# Fitting a minibinder to an LprI family protein

The surface covered by the binder has two main parts: a stretch of short helices and turns bearing acidic side chains, and a glycine-containing loop that runs into a helix lined with leucine, valine and threonine. It belongs to a Kaistia protein of the LprI lysozyme inhibitor family.

Target sequence, possibly a single domain: MLIWKSSAAAAILLALVTAAPASAQPAADAAATDPIDAELSRCLDSKDGESTAGMLVCLDAAYAAWDKELNTTYQALFKSLDSKSRGLLKRSQRQWVAFRDAERKFWQAPWTAGRGTLINVTLDQANVDLVKSRVLALRSYSNP

Starting binder, 87 residues: MSKKKIKIKLVFELDPPKDKKEARKLRREIFMGIMQAQKIAASLEDVEVDLKEMELRFKGAKKPYKFDIDKLDLDKLAKVILKNIKR

Backbone model:
């Protein structure tokens, strides 16, 4: 036993956590150019971010902003495509919407009850990230 | 199939924040750090990771503050951070 085995695994995981913050550094730099991320950061750094409820309001607003951006981005990509590619994009987007809705239902299942407020904010952040990642993916198809 | 099991404890060694604005940023940074650790733990294949224990250690303080990540109340975390604003 076992602490030094756990310490070796913990050292590996700590190195991975350190590497993950390093890779998040480029994402933070990219976020500096996106007004939606800038507004989320401003909201979370404000007095509204002092409470869990205020943090959730900030995140819900960011979700709404990314959802609007998703619709705009999808429509622009759709208009730029030939009819066969449009059909495939429409099917892809329909499957993504179904996945998003299933994830949101799963996050509200009984496993989340009684676990403190961290889980609520974590899942709301995951909700924002889910939509943002789809926007970024669709943008990438317009700028190969 | 038996999985390897590991236990991870998160320790945050912190300078006391100078004011409420810095305390809000610190809480957000701690929250983001926890999320990153959970994401990495979940991405590990063939390993069951216990990531439940967390401590905040403020420089100059004699005792750490201990938390259970699975039941972490972010408002309680905020109160601890505010209590440790530099005097």
């Amino acid at each position: 036993m076992l602490i030094w085995k756990s310490s070796a695994a913990a050292a590996i995981l700590l190195a991975l956590v350190t590497a993950a913050p390093a890779s998040a550094q480029p994402a933070a730099d990219a976020a500096a150019t996106d007004p939606i991320d800038a507004e989320l950061s401003r909201c979370l750094d404000s007095k509204d971010g002092e409470s869990t409820a205020g943090m959730l309001v900030c995140l819900d607003a960011a979700y709404a902003a990314w959802d609007k951006e998703l619709n705009t981005t999808y429509q622009a990509l759709f208009k730029s495509l030939d009819s066969k590619s449009r059909g495939l994009l429409k099917r892809s987007q329909r499957q993504w919407v179904a996945f998003r809705d299933a994830e949101r239902k799963f996050w509200q299942a009984p496993w989340t009850a009684g676990r403190g407020t961290l889980i609520n904010v974590t899942l709301d952040q995951a909700n924002v990230d889910l939509v943002k990642s789809r926007v970024l993916a669709l943008r990438s198809y317009s700028n190969p | 199939m038996s999985k390897k099991k590991i236990k991870i404890k998160l320790v945050f060694e912190l300078d006391p924040p100078k004011d409420k604005k810095e305390a809000r940023k610190l809480r957000r940074e701690i929250f983001m750090g926890i999320m990153q650790a959970q994401k990495i733990a979940a991405s590990l294949e063939d390993v069951e990771v216990d990531l439940k224990e967390m401590e905040l250690r403020f420089k100059g303080a004699k005792k750490p503050y201990k938390f259970d990540i699975d039941k972490l109340d972010l408002d309680k975390l905020a109160k601890v951070i505010l209590k440790n604003i530099k005097r």

All structures and binding outcomes here are computed predictions, and none has been measured. Each mutant is built on the reference, the best design so far, and replaces it only if predicted to bind better. Substitutions are always in the binder.

## Helix 1 and the loop before helix 2

The pair p.Arg27Thr + p.Asp70Tyr likely makes the binder looser than the reference. Arg27, in helix 1, normally hydrogen-bonds to the backbone of target Gly49 and Glu50 and rests against Met55, while loop residue Asp70 grazes target Arg115. Threonine may be too short for this site, or the lost negative charge may matter, but the mutant has no reliable pose to distinguish these possibilities.

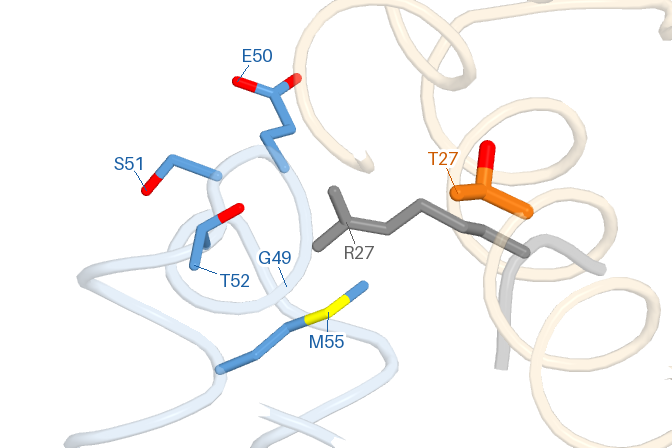
The p.Arg27Thr site beside target Gly49, Glu50 and Met55, with the old side chain gray, the new one orange and target residues blue. Here and below, any dashes link polar atoms that lie close in one sampled model; the text counts only contacts that most of the models share.

The combination p.Lys71Arg + p.Leu72Phe appears detrimental to predicted binding. Lys71 only brushes target Gly116, but Leu72 forms backbone-to-backbone hydrogen bonds with target Thr117 and Leu118 and lies against the Leu118 side chain. Such pairing needs close approach, which a bulky ring could obstruct. This is an inference, since the mutant cannot be placed with confidence.

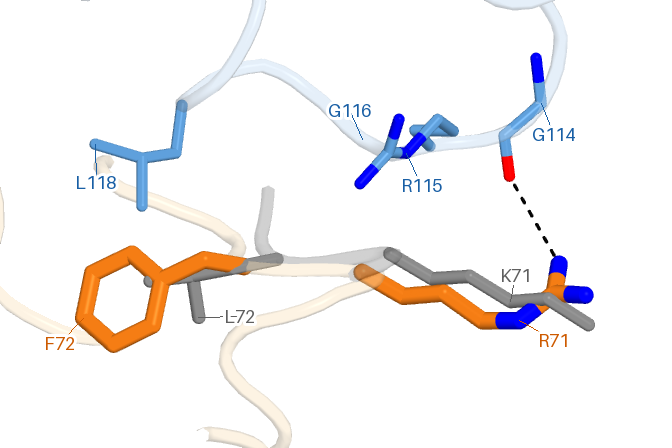
The p.Lys71Arg + p.Leu72Phe sites near target Arg115, Gly116 and Leu118.

As a result of p.Lys7Ser + p.Ile8Val + p.Arg28Glu, predicted affinity is lost. The two strand residues have no steady target contact, whereas Arg28 lies against target Leu44 and forms a salt bridge with Asp45. No dependable complex emerges, and the likeliest cause is the charge reversal, which would set one carboxylate against another.

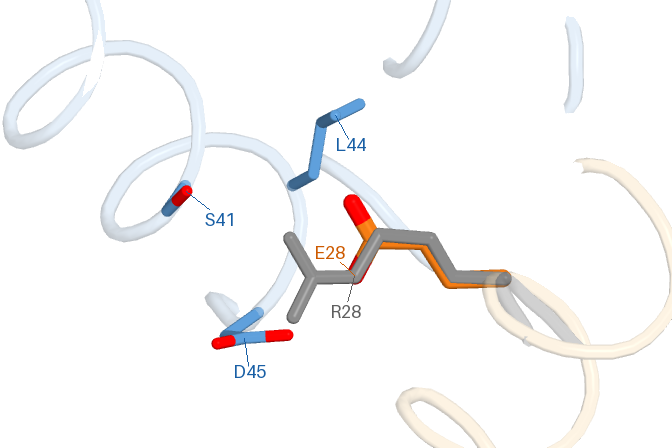
The p.Arg28Glu site with target Ser41, Leu44 and Asp45.

## The first strand and the contacts around Glu50

The p.Ile8Val + p.Ala78Gln mutant is predicted to bind about as well as the reference, which is retained. Gln78, like the alanine, scarcely reaches target Glu50. In a shifted pose, Val8, Val11 and Phe12 meet target Leu14, Leu16 and Val17, respectively, and Asp75 settles against target Thr52, but binder Arg24 loses its salt bridge to Glu50. These changes may cancel. The tolerance of Val8 here also supports suspicion of Glu28 in the preceding mutant.

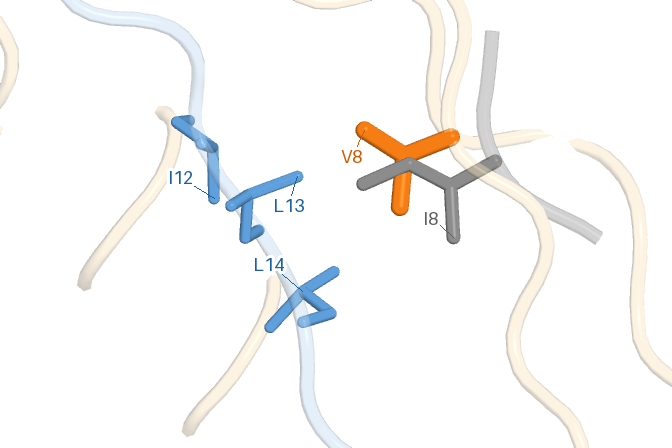
The p.Ile8Val site near target Ile12, Leu13 and Leu14.

Introducing p.Arg24Ser + p.Leu72Lys likely makes the binder far looser, and leaves no credible pose. Arg24 hydrogen-bonds to the backbone of target Asp45 and Ser46, lies along Ser46, Lys47 and Glu50, and pairs with the Glu50 charge. Serine cannot span that network. Meanwhile, Lys72 would bring a charge to hydrophobic target Leu118, so both parts of the site may suffer at once.

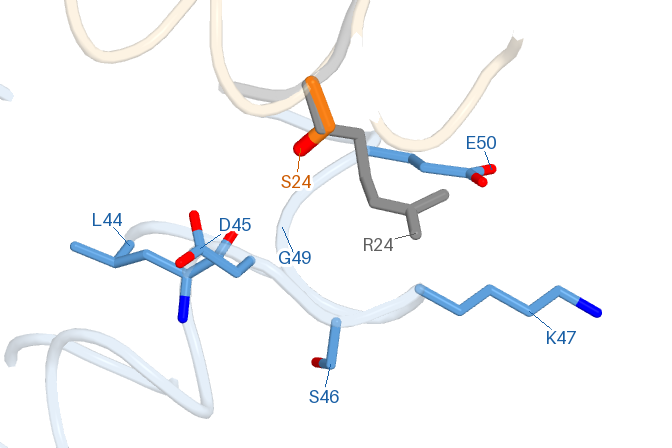
The p.Arg24Ser site with target Asp45, Ser46, Lys47 and Glu50.

The pair p.Ile6His + p.Leu44Asp appears inconsequential for predicted binding and is not kept. The pose shifts, but neither binder position holds a steady target contact before or after. Even large changes in chemistry can be tolerated away from the interface.

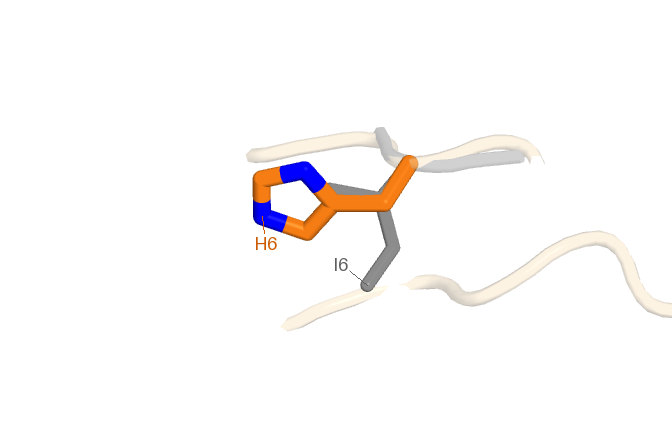
The p.Ile6His site, with no target residue close enough to draw.

With p.Ile8Thr + p.Arg27Leu, predicted affinity is gained, and this mutant becomes the reference. Position 8 has no steady contact in either form. In a shifted pose, Leu27 gives up the arginine's backbone hydrogen bonds and Met55 contact and lies against target Glu50. Those bonds are therefore dispensable. Leucine may offer nonpolar reach that threonine lacks, although its contribution cannot be separated from that of Thr8.

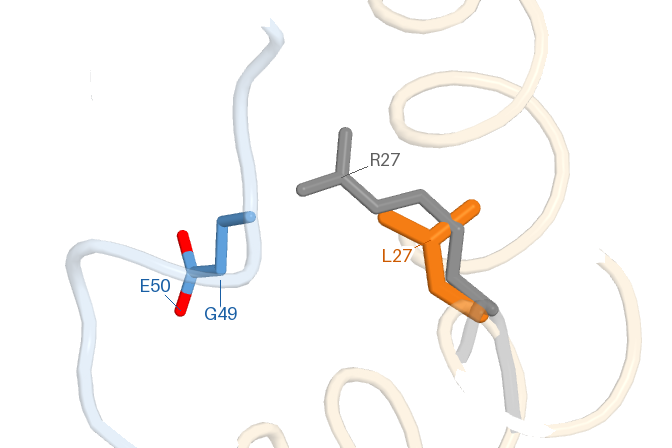
The p.Arg27Leu site beside target Gly49 and Glu50.

## The middle of helix 1 and the neighboring loop

The p.Glu29Gln + p.Met35Gln mutant is predicted to bind more avidly than the reference and takes its place. Glu29 skims target Trp4 and Ser6, while Gln29 has no steady partner. Position 35 lightly touches target Thr122 and Gln125 both before and after. An amide plausibly suits these polar neighbors, but the pose shifts and the contacts do not explain the gain.

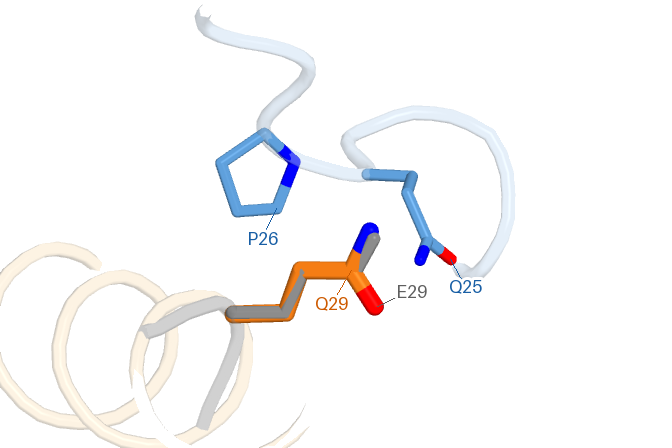
The p.Glu29Gln site near target Gln25 and Pro26.

The combination p.Lys7Glu + p.Phe31Glu appears severely detrimental to predicted binding, with no trustworthy pose. Lys7 merely grazes target Ala9, but Phe31 covers target Leu118, Val121 and Thr122. Glutamate would remove that aromatic surface and bury a charge against a largely nonpolar patch, making position 31 the more probable cause.

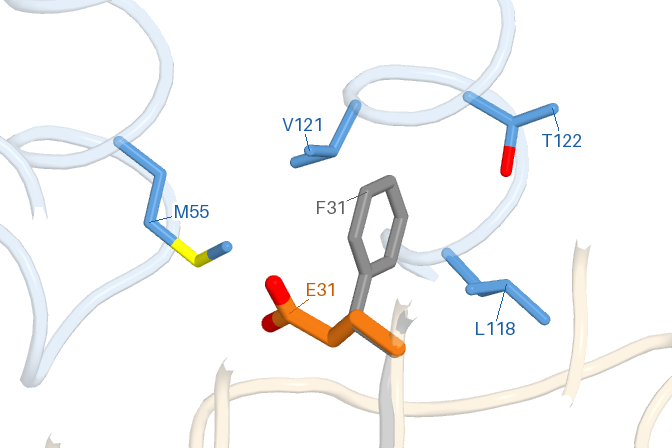
The p.Phe31Glu site with target Met55, Leu118, Val121 and Thr122.

Following p.Ile69His + p.Lys71Phe, predicted affinity falls. His69 loses the isoleucine's faint contact with target Leu118, and Phe71 lies on target Gly114, whereas the lysine brushed Arg115 and Gly116. As the pose shifts, binder Leu82 reaches target Glu50, but Phe31 parts from target Thr122. New contacts at the edge may not repay looser packing at the center.

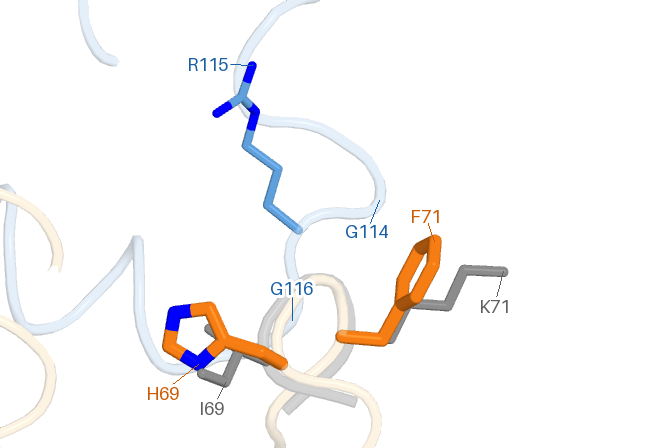
The p.Ile69His + p.Lys71Phe sites near target Gly114, Arg115 and Gly116.

The p.Met32Trp + p.Ile69Thr mutant is predicted to bind less avidly than the reference. Position 32 trades target Pro26 for Gln25, and Thr69 has no steady contact. The shifted pose brings binder Ile34 onto target Leu118 and Leu74 onto target Met55, and hydrogen-bonds Gln35 to target Gln125, so the contacts hardly explain the decline. Both mutants with a polar residue at 69 fare worse, hinting that isoleucine supports the loop.

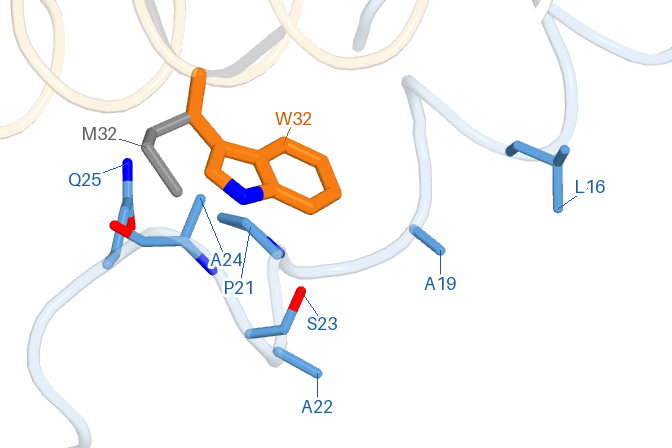
The p.Met32Trp site near target Leu16, Pro21, Ala24 and Gln25.

## Helix 2 and the rim of the interface

Together, p.Ile6Thr + p.Lys20Asp + p.Asp70Val likely make the binder much looser, with no convincing pose. In the reference, Ile6 rests on target Ile12, Lys20 is just within reach of target Glu50, and Asp70 skims target Arg115. Since histidine was tolerated at position 6, the charges are the stronger suspects. Asp20 could repel Glu50, and Val70 gives up any ionic attraction to Arg115.

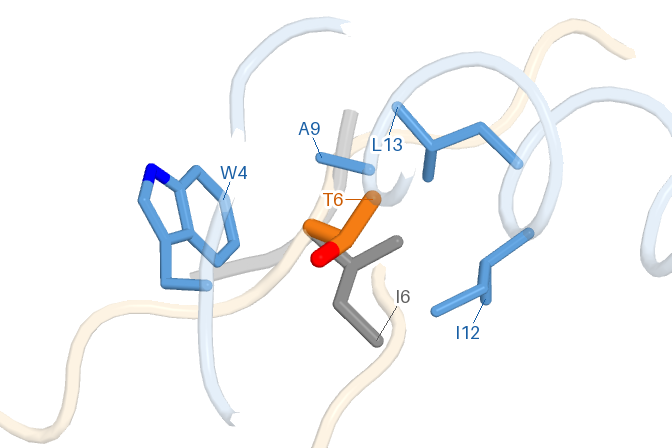
The p.Ile6Thr site near target Trp4, Ala9, Ile12 and Leu13.

The set p.Arg28Leu + p.Gln35Thr + p.Leu74His appears highly detrimental to predicted binding, and its placement is uncertain. Leucine can reproduce neither Arg28's hydrogen bond to target Ser41 nor its salt bridge to Asp45. Leu74, whose backbone bonds to target Thr117, fits against Leu118 and Val121, where a polar ring is probably less suitable. Gln35 has only light contacts to lose, but no single substitution can be assigned the loss.

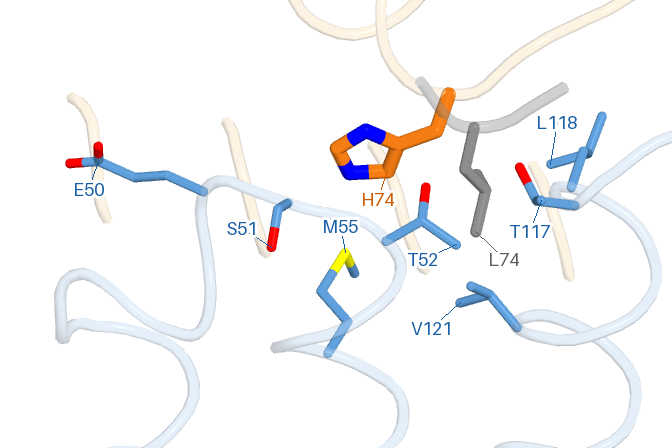
The p.Leu74His site with target Met55, Thr117, Leu118 and Val121.

As a result of p.Lys4Glu + p.Lys9Asp, predicted affinity drops. Position 4 stays without a steady partner, and position 9 still grazes target Leu13 in a shifted pose. Direct contacts offer no explanation, although two charge reversals could weaken long-range attraction to the acidic patch.

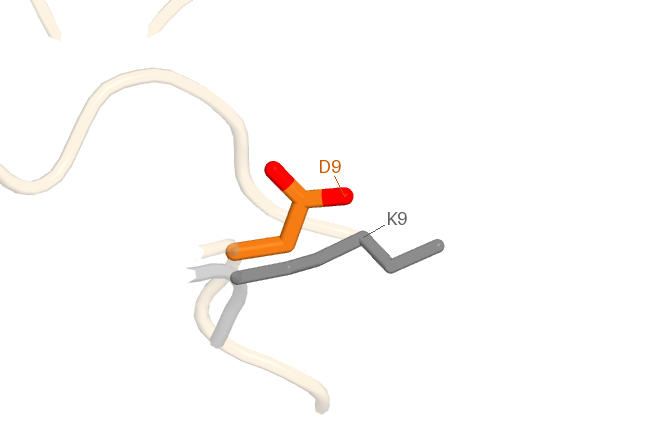
The p.Lys9Asp site, with no target residue close enough to draw.

The p.Ala61Lys + p.Ala78Phe mutant is expected to bind more avidly and becomes the reference. Position 61 makes no steady contact, but Phe78 lies against target Glu50, which alanine hardly reached. The ring may cover the glutamate's aliphatic portion better than glutamine did. The pose also shifts, forming salt bridges from binder Lys20 to target Glu50 and from Asp70 to target Arg115, while Asp73 loses a hydrogen bond to target Thr117.

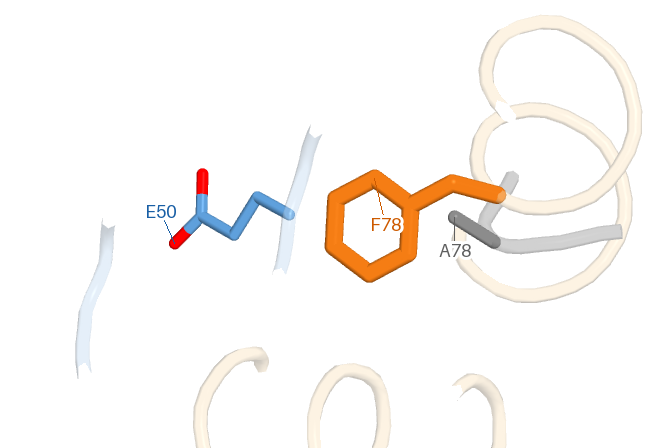
The p.Ala78Phe site beside target Glu50.

Adding p.Ile6Val + p.Met32Asn + p.Gln38Arg likely makes the binder tighter, and all three are kept. Val6, like the isoleucine in this reference, has no steady contact. Asn32 gives up target Pro26, and Arg38 just reaches target Leu118 and Thr122, which glutamine did not. In the shifted pose, Arg24 bonds to the target Asp45 backbone and Leu74 meets target Thr117, while Leu27 leaves Glu50. The benefit may come from this reseating.

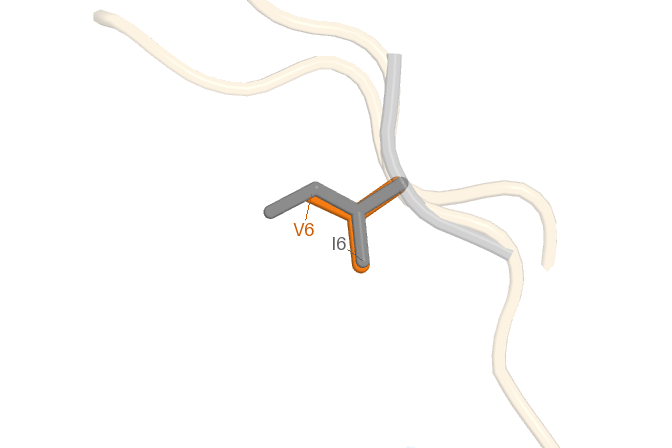
The p.Ile6Val site, with no target residue close enough to draw.

## The interface as a whole

This last mutant is the best overall, with a confidently modelled interface and far better predicted binding than the starting design. It carries p.Ile6Val + p.Ile8Thr + p.Arg27Leu + p.Glu29Gln + p.Met32Asn + p.Met35Gln + p.Gln38Arg + p.Ala61Lys + p.Ala78Phe.

Final binder: MSKKKVKTKLVFELDPPKDKKEARKLLRQIFNGIQQARKIAASLEDVEVDLKEMELRFKGKKKPYKFDIDKLDLDKLFKVILKNIKR

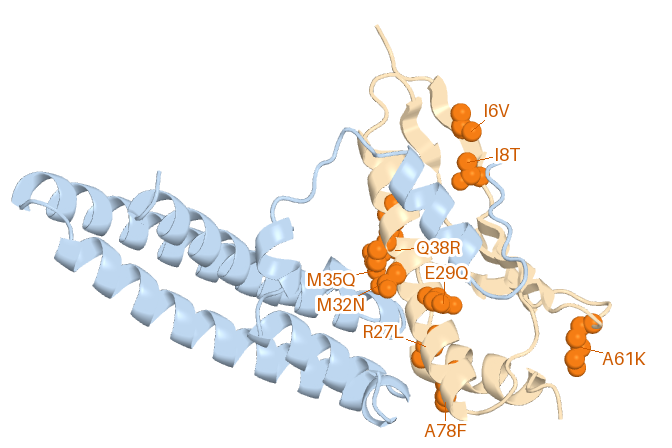
The whole final complex, with the target pale blue, the binder pale orange and side chains that differ from the start shown as orange spheres.

The predictions favor long, positive side chains facing the acidic patch: Arg24 for target Glu50 and the Asp45 backbone, and Arg28 for target Asp45 and Ser41. Beside them, nonpolar Leu27 and Phe78 rest on target Met55 and Glu50, respectively, and Asp75 hydrogen-bonds to target Thr52.

Around target Leu118 and Val121, they favor hydrophobic cover from Phe31, Ile34, Leu72 and Leu74, with the backbones of the two leucines bonded to the target at Thr117 and Leu118. Polar partners border this core, Asp70 for target Arg115 and Gln35 for target Thr122. Contacts with the target's N-terminal stretch vary between models and are a weaker guide.

Although no substitution is tested alone, the predictions argue against acids at binder positions 20 and 28, shortening Arg24, removing the charge of Arg28 or Asp70, adding bulk at 72, and placing polar or charged side chains at 31, 69, 72 or 74.